# Interface changes in a nanobody against a DNA-binding protein

A tyrosine in a loop of the target, a DNA-binding protein, marked the spot where two of the nanobody's binding loops converged. All structures and binding outcomes described here were computed, not measured.

Target sequence: MSHPVDAAATASGPDKQYAEALAAGQFRIQLCHDCNRHVFYPRNICPHCGGDALTWTAPAGTGTVYSTSVVRRKPEAGGDYNVALIDLDEGVRMMSRVEGIAPKDVRIGMRVRARVAAAKRDAASEAKNQAEDPSEPALVVFDPVEG

Starting nanobody (VHH): QVQLVESGGGVVQPGRSLRLSCAASGFLFRYYSMGWYRQAPGKQRELVASIFNIGDLTNYADSVKGRFTISRDNSKNTMYLQMNSLKPEDTAVYYCAKIEFGPEEDEYLYWGQGTQVTVSS

Co-folded model of the target and the binder:
Amino acid sequence: MSHPVDAAATASGPDKQYAEALAAGQFRIQLCHDCNRHVFYPRNICPHCGGDALTWTAPAGTGTVYSTSVVRRKPEAGGDYNVALIDLDEGVRMMSRVEGIAPKDVRIGMRVRARVAAAKRDAASEAKNQAEDPSEPALVVFDPVEG
Amino acid sequence: QVQLVESGGGVVQPGRSLRLSCAASGFLFRYYSMGWYRQAPGKQRELVASIFNIGDLTNYADSVKGRFTISRDNSKNTMYLQMNSLKPEDTAVYYCAKIEFGPEEDEYLYWGQGTQVTVSS
Repeated sequence: MSHPVDAAATASGPDKQYAEALAAGQFRIQLCHDCNRHVFYPRNICPHCGGDALTWTAPAGTGTVYSTSVVRRKPEAGGDYNVALIDLDEGVRMMSRVEGIAPKDVRIGMRVRARVAAAKRDAASEAKNQAEDPSEPALVVFDPVEG
Repeated sequence: QVQLVESGGGVVQPGRSLRLSCAASGFLFRYYSMGWYRQAPGKQRELVASIFNIGDLTNYADSVKGRFTISRDNSKNTMYLQMNSLKPEDTAVYYCAKIEFGPEEDEYLYWGQGTQVTVSS
């Protein structure tokens, strides 16, 4: 089935607004004021109700690991890393990774908190402690919540 | 507007290889997971392979594991499918897809136009 480009799925303003906020160190998601549900991925039309009263908001940033995997990599390529689907407490889901813990120790149900990081955390730079390539946009990663 | 343009299809003999490309525009490519789907005549469109926006995590249909490799180059906004050891059963239109994840819908898909792959003697 060929799916025509949906006006809500066009990538102009909302994608750029999300990326610009990240470049300024700000993690934002949308809130629909027509139905009071949060929205991620950025868009012009609420996928829940079809309304267009979308605004940007700062989420609490806490969430729960819904699924997790370990990607095996050689140490010189940055070593093993985690890939996870994270359910934010606001009710949206995003692909990211959990840092600050061994990738194999990330568990479904684990509580995590968002952080804006440089896009090259998984690059060939040594260790996960360096922000690198300024040509790469920032991204959201997650850390375990202690307690 | 999202544009996904597939290329690299063709007619090949069984056992040969093809490499498909998907040129993406109209969205910030690196923020989205991507996939290849295929539709054989008279059948429903099915997932062939997907690659997450983190770059190295991939998923494959059982029927193609070990023969097909999905990859992406975020600097070129391009996704690839290397198809080795092609079989007549791989004959289909192959579609590039942009993937969004959600709690109610595991995936929401946006499609390209497709490229025909025909494996026959």

Numbering is sequential along each chain. In the starting model, that tyrosine, target Tyr41, met the binder's CDR1 and CDR3, while CDR2 lay across the target strands bearing Val71, Tyr81, Val83 and Met95. Each mutant was built from and compared with the current lead, the best design up to that point.

## N53F

Binder Asn53, in CDR2, only grazed target Met95. Carrying N53F, the binder was predicted to attach more firmly, and this mutant became the current lead. The new ring rested against Met95, whose nonpolar side chain probably suited an aromatic partner better than a polar amide.

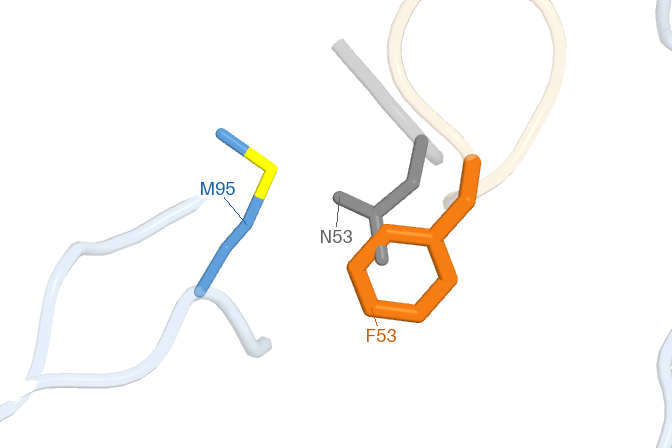
N53F beside target Met95, with the old side chain in gray, the new one in orange and the target in blue. Dashes in these pictures mark polar contacts in a single prediction; the text goes by what most predictions agree on, which may be fewer bonds.

## Y32F

Binder Tyr32, in CDR1, lay against target Asp15 and Tyr41 and hydrogen-bonded to the aspartate. According to the model, Y32F likely diminished binding severely, and it was discarded. The mutant could not be placed reliably on the target. Since phenylalanine lacks only the hydroxyl, the bond to Asp15 appeared important.

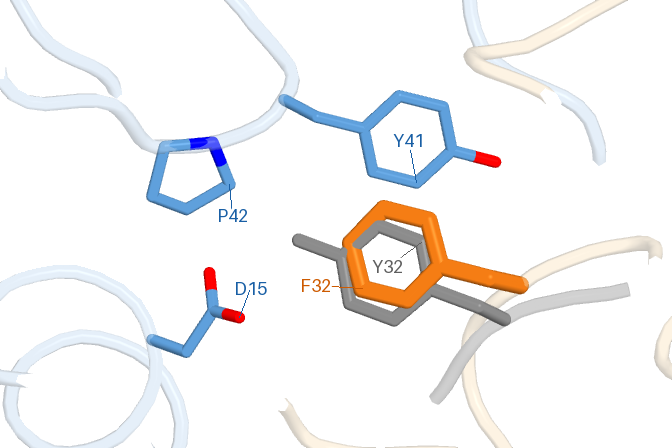
Y32F with target Asp15, Tyr41 and Pro42.

## L28H and Y31K

In CDR1, Leu28 contacted target Asp15 and formed a backbone hydrogen bond with it, while Tyr31 rested on target Ala19 and Pro137. Calculations indicated that L28H with Y31K strongly disfavored complex formation, and neither was kept. No dependable binding geometry emerged. Lost nonpolar packing was a plausible cause, but the two changes could not be separated.

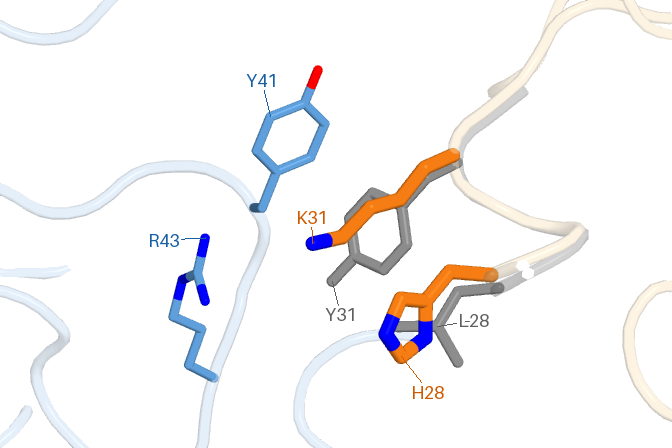
L28H and Y31K with target Tyr41 and Arg43, the previous binder superimposed on the new pose.

## R30A

Binder Arg30, in CDR1, leaned on target Pro137. When R30A was modeled, the complex was destabilized, so arginine stayed. Alanine made no persistent contact with the target, probably because a methyl group could not span the distance to the proline.

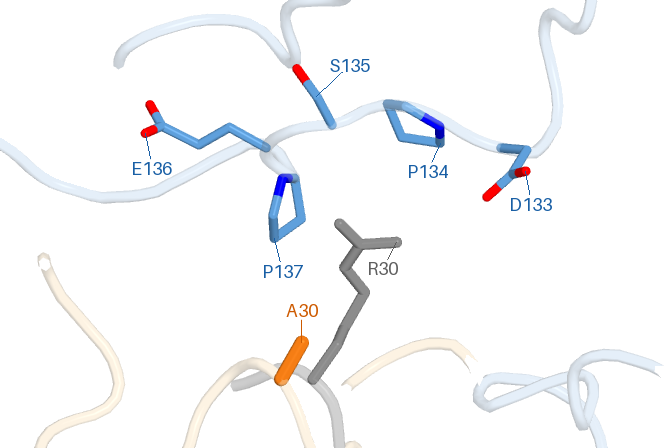
R30A near the target loop from Asp133 to Pro137.

## L57M

Binder Leu57, in CDR2, sat against target Val83. Predicted affinity with L57M showed little departure from that of the current lead, which was retained. Methionine reached target Ser69 and Val71 as well as Val83, and binder Pro103 picked up target Val92. The cost of ordering a flexible side chain may have offset the wider contact.

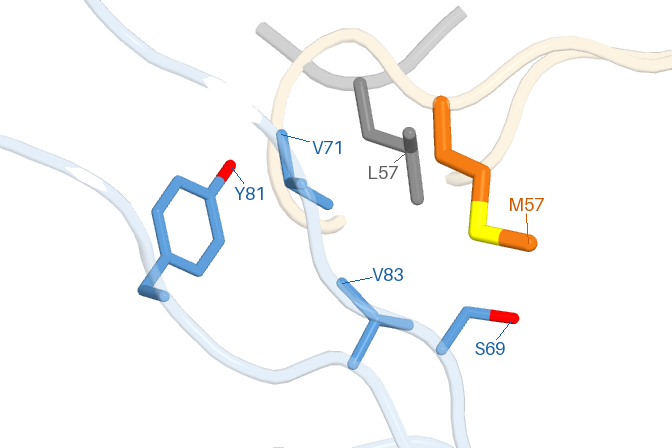
L57M with target Ser69, Val71, Tyr81 and Val83.

## Y110I

Binder Tyr110, in CDR3, hydrogen-bonded to target Arg43. With Y110I, the binder was expected to attach about as firmly as before, and the change was not adopted. Isoleucine found no lasting partner on the target, suggesting that the hydrogen bond had contributed little.

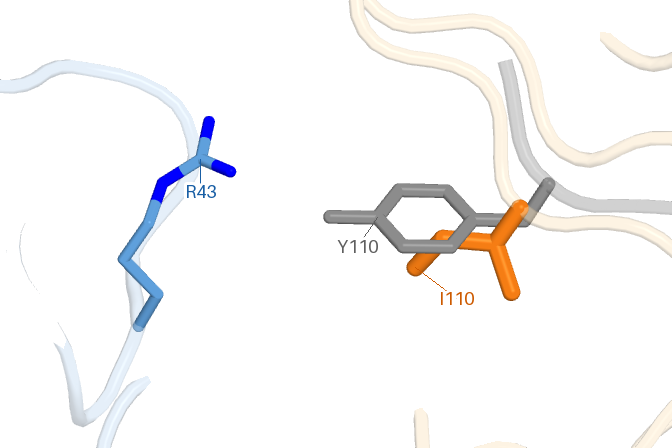
Y110I beside target Arg43.

## L28Q

Binder Leu28 engaged target Asp15 through packing and a backbone hydrogen bond. The model suggested that L28Q greatly diminished binding, so leucine remained. The mutant's position on the target was uncertain. Glutamine offers the same backbone, so leucine's nonpolar side chain probably helped seat CDR1, a reading also consistent with the mutant containing L28H.

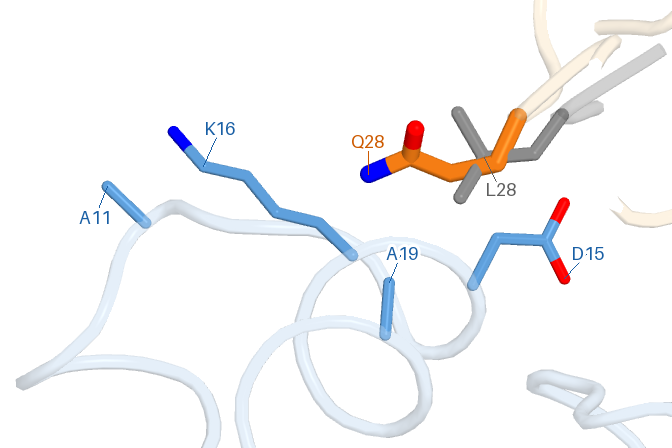
L28Q with target Ala11, Asp15, Lys16 and Ala19.

## G102D and P103I

In CDR3, Gly102 formed a backbone hydrogen bond with target Arg93, and Pro103 lay against the same arginine. Calculations indicated that G102D with P103I strongly favored complex formation, and the double mutant became the current lead.

Asp102 preserved the backbone bond, while Ile103 spread across target Asp87, Gly91, Val92 and Arg93. Binder Phe101 also gained contact with target Tyr41, and binder Asp106 formed a salt bridge with Arg93. Broader packing and a resettled loop may have produced the gain, although neither change was tested alone.

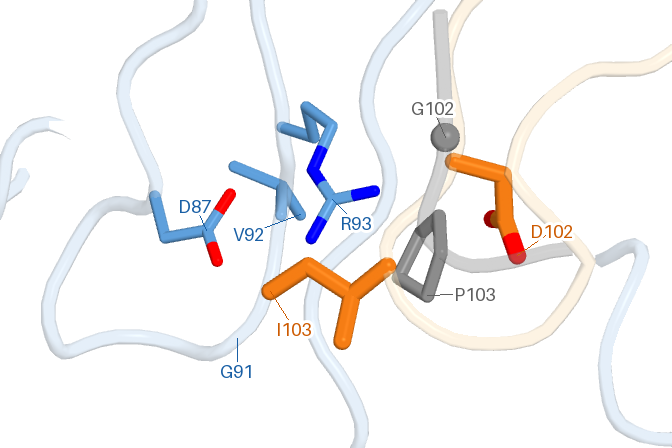
G102D and P103I with target Asp87, Gly91, Val92 and Arg93.

## E100V and E104Y

Binder Glu100 touched target Tyr41 and formed a salt bridge with Arg43, while binder Glu104 paired with target Arg37. When E100V and E104Y were modeled together, the complex was greatly destabilized, and both were rejected.

Val100 still touched Tyr41 and Tyr104 met target Pro47, but both salt bridges vanished. Binder Asp102 gave up its backbone bond to target Arg93 and engaged Tyr41 and Arg43 instead, while binder Phe101 lost its packing against Tyr41 and Arg93. Removing the acids apparently rearranged CDR3 on this arginine-rich surface, with each change's share unknown.

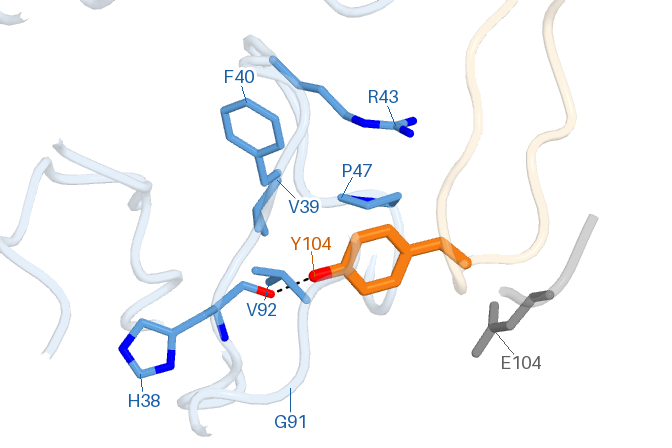
E104Y with target residues including Phe40, Arg43 and Pro47, the previous binder superimposed on the new pose.

## L57A

Binder Leu57 now contacted target Val71 and Val83. Predicted affinity with L57A improved on the current lead, and the change was carried forward. Alanine kept only Val71, while binder Phe52 took up contact with Val83. A small side chain may have let CDR2 settle more closely, which would also fit the lack of benefit from methionine.

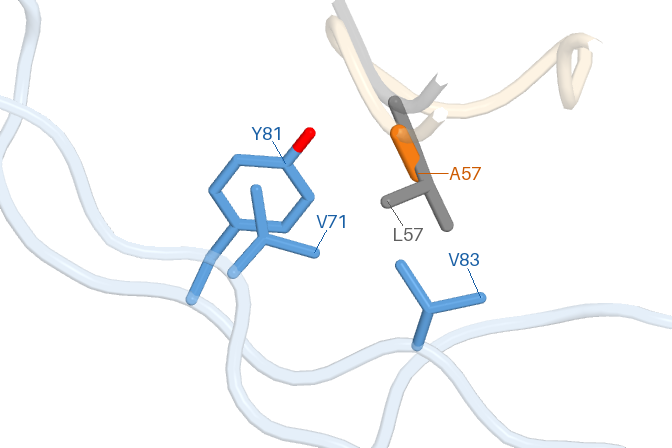
L57A with target Val71, Tyr81 and Val83.

## I103W

In the current lead, binder Ile103 covered target Asp87, Gly91 and Arg93. Carrying I103W, the binder was predicted to attach far less firmly, so isoleucine was retained. Tryptophan kept Asp87 and Gly91 but exchanged Arg93 for Val92. Binder Phe101 lost its packing against target Tyr41, although binder Ala57 gained target Tyr81. The bulky indole probably displaced CDR3.

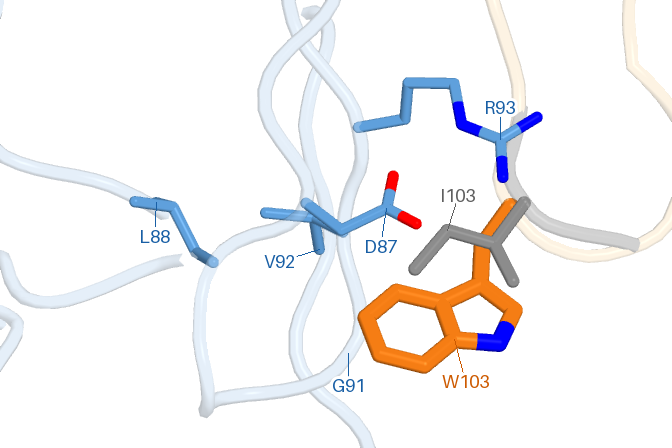
I103W with target Asp87, Leu88, Gly91, Val92 and Arg93.

## G26V

Binder Gly26, in CDR1, brushed target Thr10, Ala11 and Ser12. From the model, G26V likely diminished binding, and it was set aside. Valine made only glancing contact with target Asp15, while binder Leu28 lost target Ala11 and binder Phe53 lost target Met95. A branched residue may have distorted a turn that glycine accommodated easily.

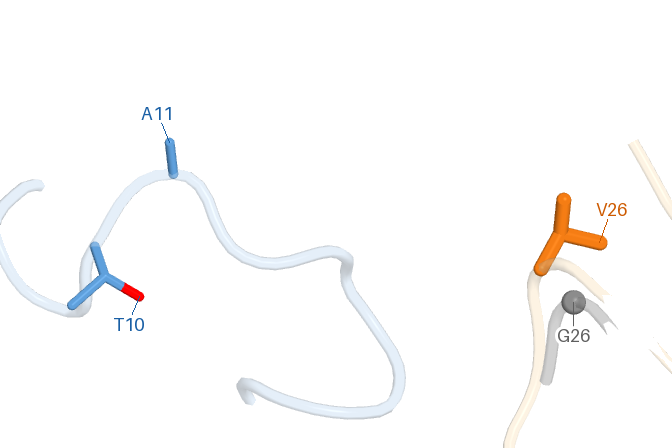
G26V near target Thr10 and Ala11.

## F101I

Binder Phe101 nestled among target Tyr41, Leu85, Arg93 and Met95, with a backbone hydrogen bond to Tyr41. Calculations indicated that F101I disfavored complex formation, and the current lead stood. Isoleucine preserved these interactions except for packing against Tyr41, and binder Asp56 gained a hydrogen bond to target Tyr81. The aromatic ring probably filled this space more completely.

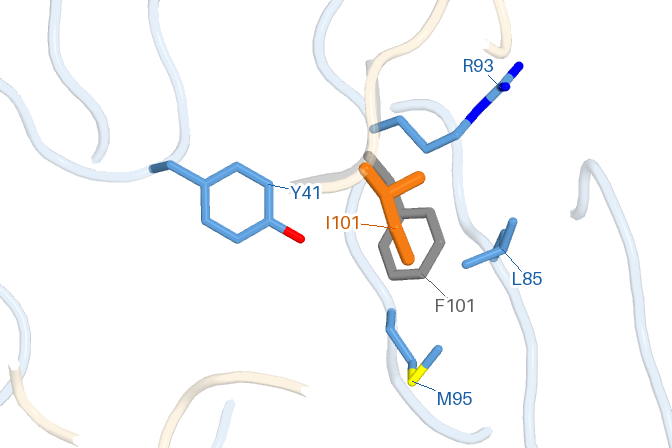
F101I with target Tyr41, Leu85, Arg93 and Met95.

## I54R

Binder Ile54, in CDR2, rested on target Tyr81, Met95 and Ser96. When I54R was modeled, the complex was severely destabilized, and the change was dropped. Arginine lost that packing and lay near target Arg73 and Arg97. Charge repulsion and lost nonpolar contact likely outweighed the hydrogen bond and packing that binder Asp56 gained with Tyr81.

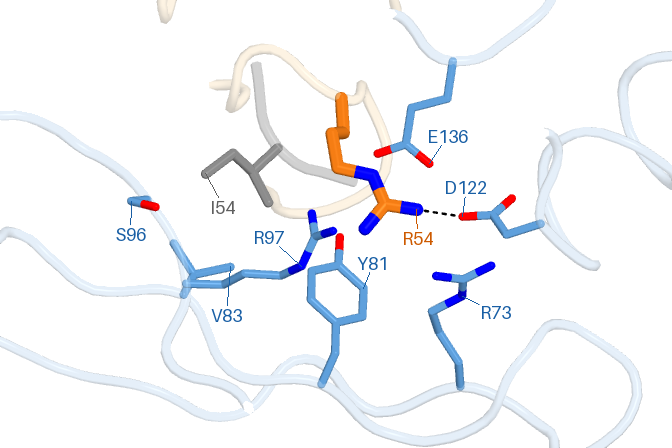
I54R with target residues including Arg73, Tyr81, Ser96 and Arg97.

## D106G

Binder Asp106, in CDR3, formed a salt bridge with target Arg93. Computed affinity with D106G roughly matched that of the current lead, which stayed in place. Glycine scarcely reached Arg93, so the bridge appeared dispensable, perhaps because other CDR3 residues already held that arginine.

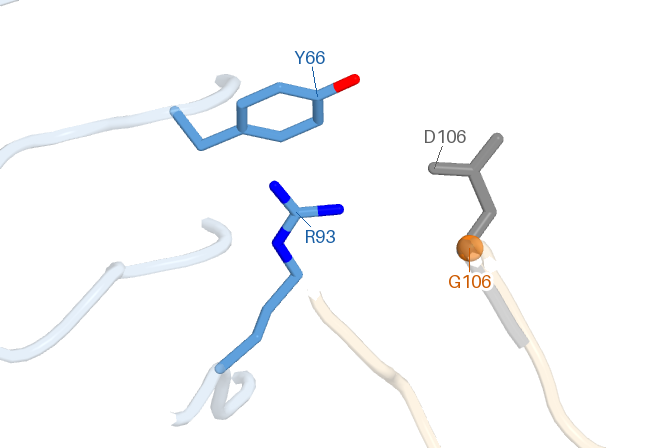
D106G with target Tyr66 and Arg93.

## Y32M

Binder Tyr32 still hydrogen-bonded to target Asp15 and lay against both it and Tyr41. With Y32M, the binder was predicted to attach less firmly, and tyrosine was kept. Methionine retained Tyr41 but lost Asp15, and binder Phe101 no longer packed against Tyr41. As with Y32F, the missing hydroxyl was a likely cause, though the contacts did not explain why methionine cost less.

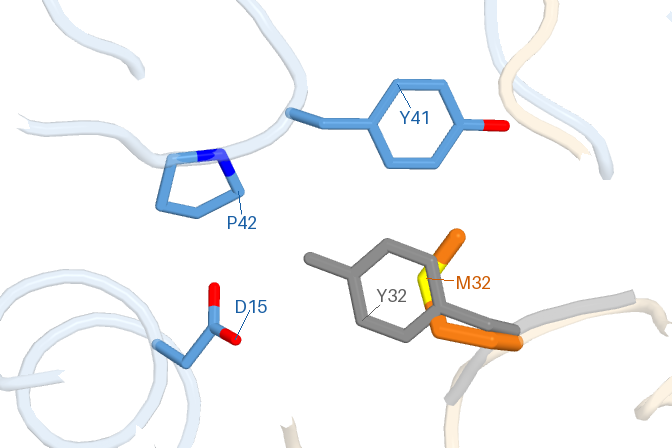
Y32M with target Asp15, Tyr41 and Pro42.

## The design carrying N53F, L57A, G102D and P103I

The best design of the series combined these four changes and was predicted to bind far better than the starting nanobody, with a confidently modeled interface.

Final sequence: QVQLVESGGGVVQPGRSLRLSCAASGFLFRYYSMGWYRQAPGKQRELVASIFFIGDATNYADSVKGRFTISRDNSKNTMYLQMNSLKPEDTAVYYCAKIEFDIEEDEYLYWGQGTQVTVSS

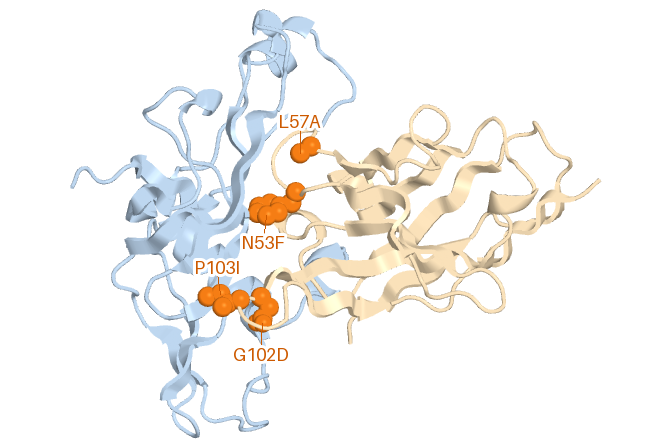
The whole final complex, with the target in pale blue, the binder in pale orange and the side chains changed by N53F, L57A, G102D and P103I as orange spheres.

## What the target wants from a binder

In CDR1, the predictions favored nonpolar Leu28 and hydroxyl-bearing Tyr32 around target Asp15, supported by flexible Gly26 and a long Arg30 reaching target Pro137. In CDR2, they favored hydrophobic Phe53 and Ile54 against target Met95, with a small residue at position 57.

In CDR3, they favored aromatic Phe101 beside target Tyr41, the Asp102 and Ile103 pair along target Arg93, and acidic Glu100 and Glu104, tested only jointly, facing target Arg43 and Arg37. The polar contacts of binder Asp106 and Tyr110 each appeared optional.

The predictions argued against a polar residue at binder position 28, loss of the hydroxyl at 32, positive charge at 54, tryptophan-sized bulk at 103, and removal of the acids at 100 and 104 together.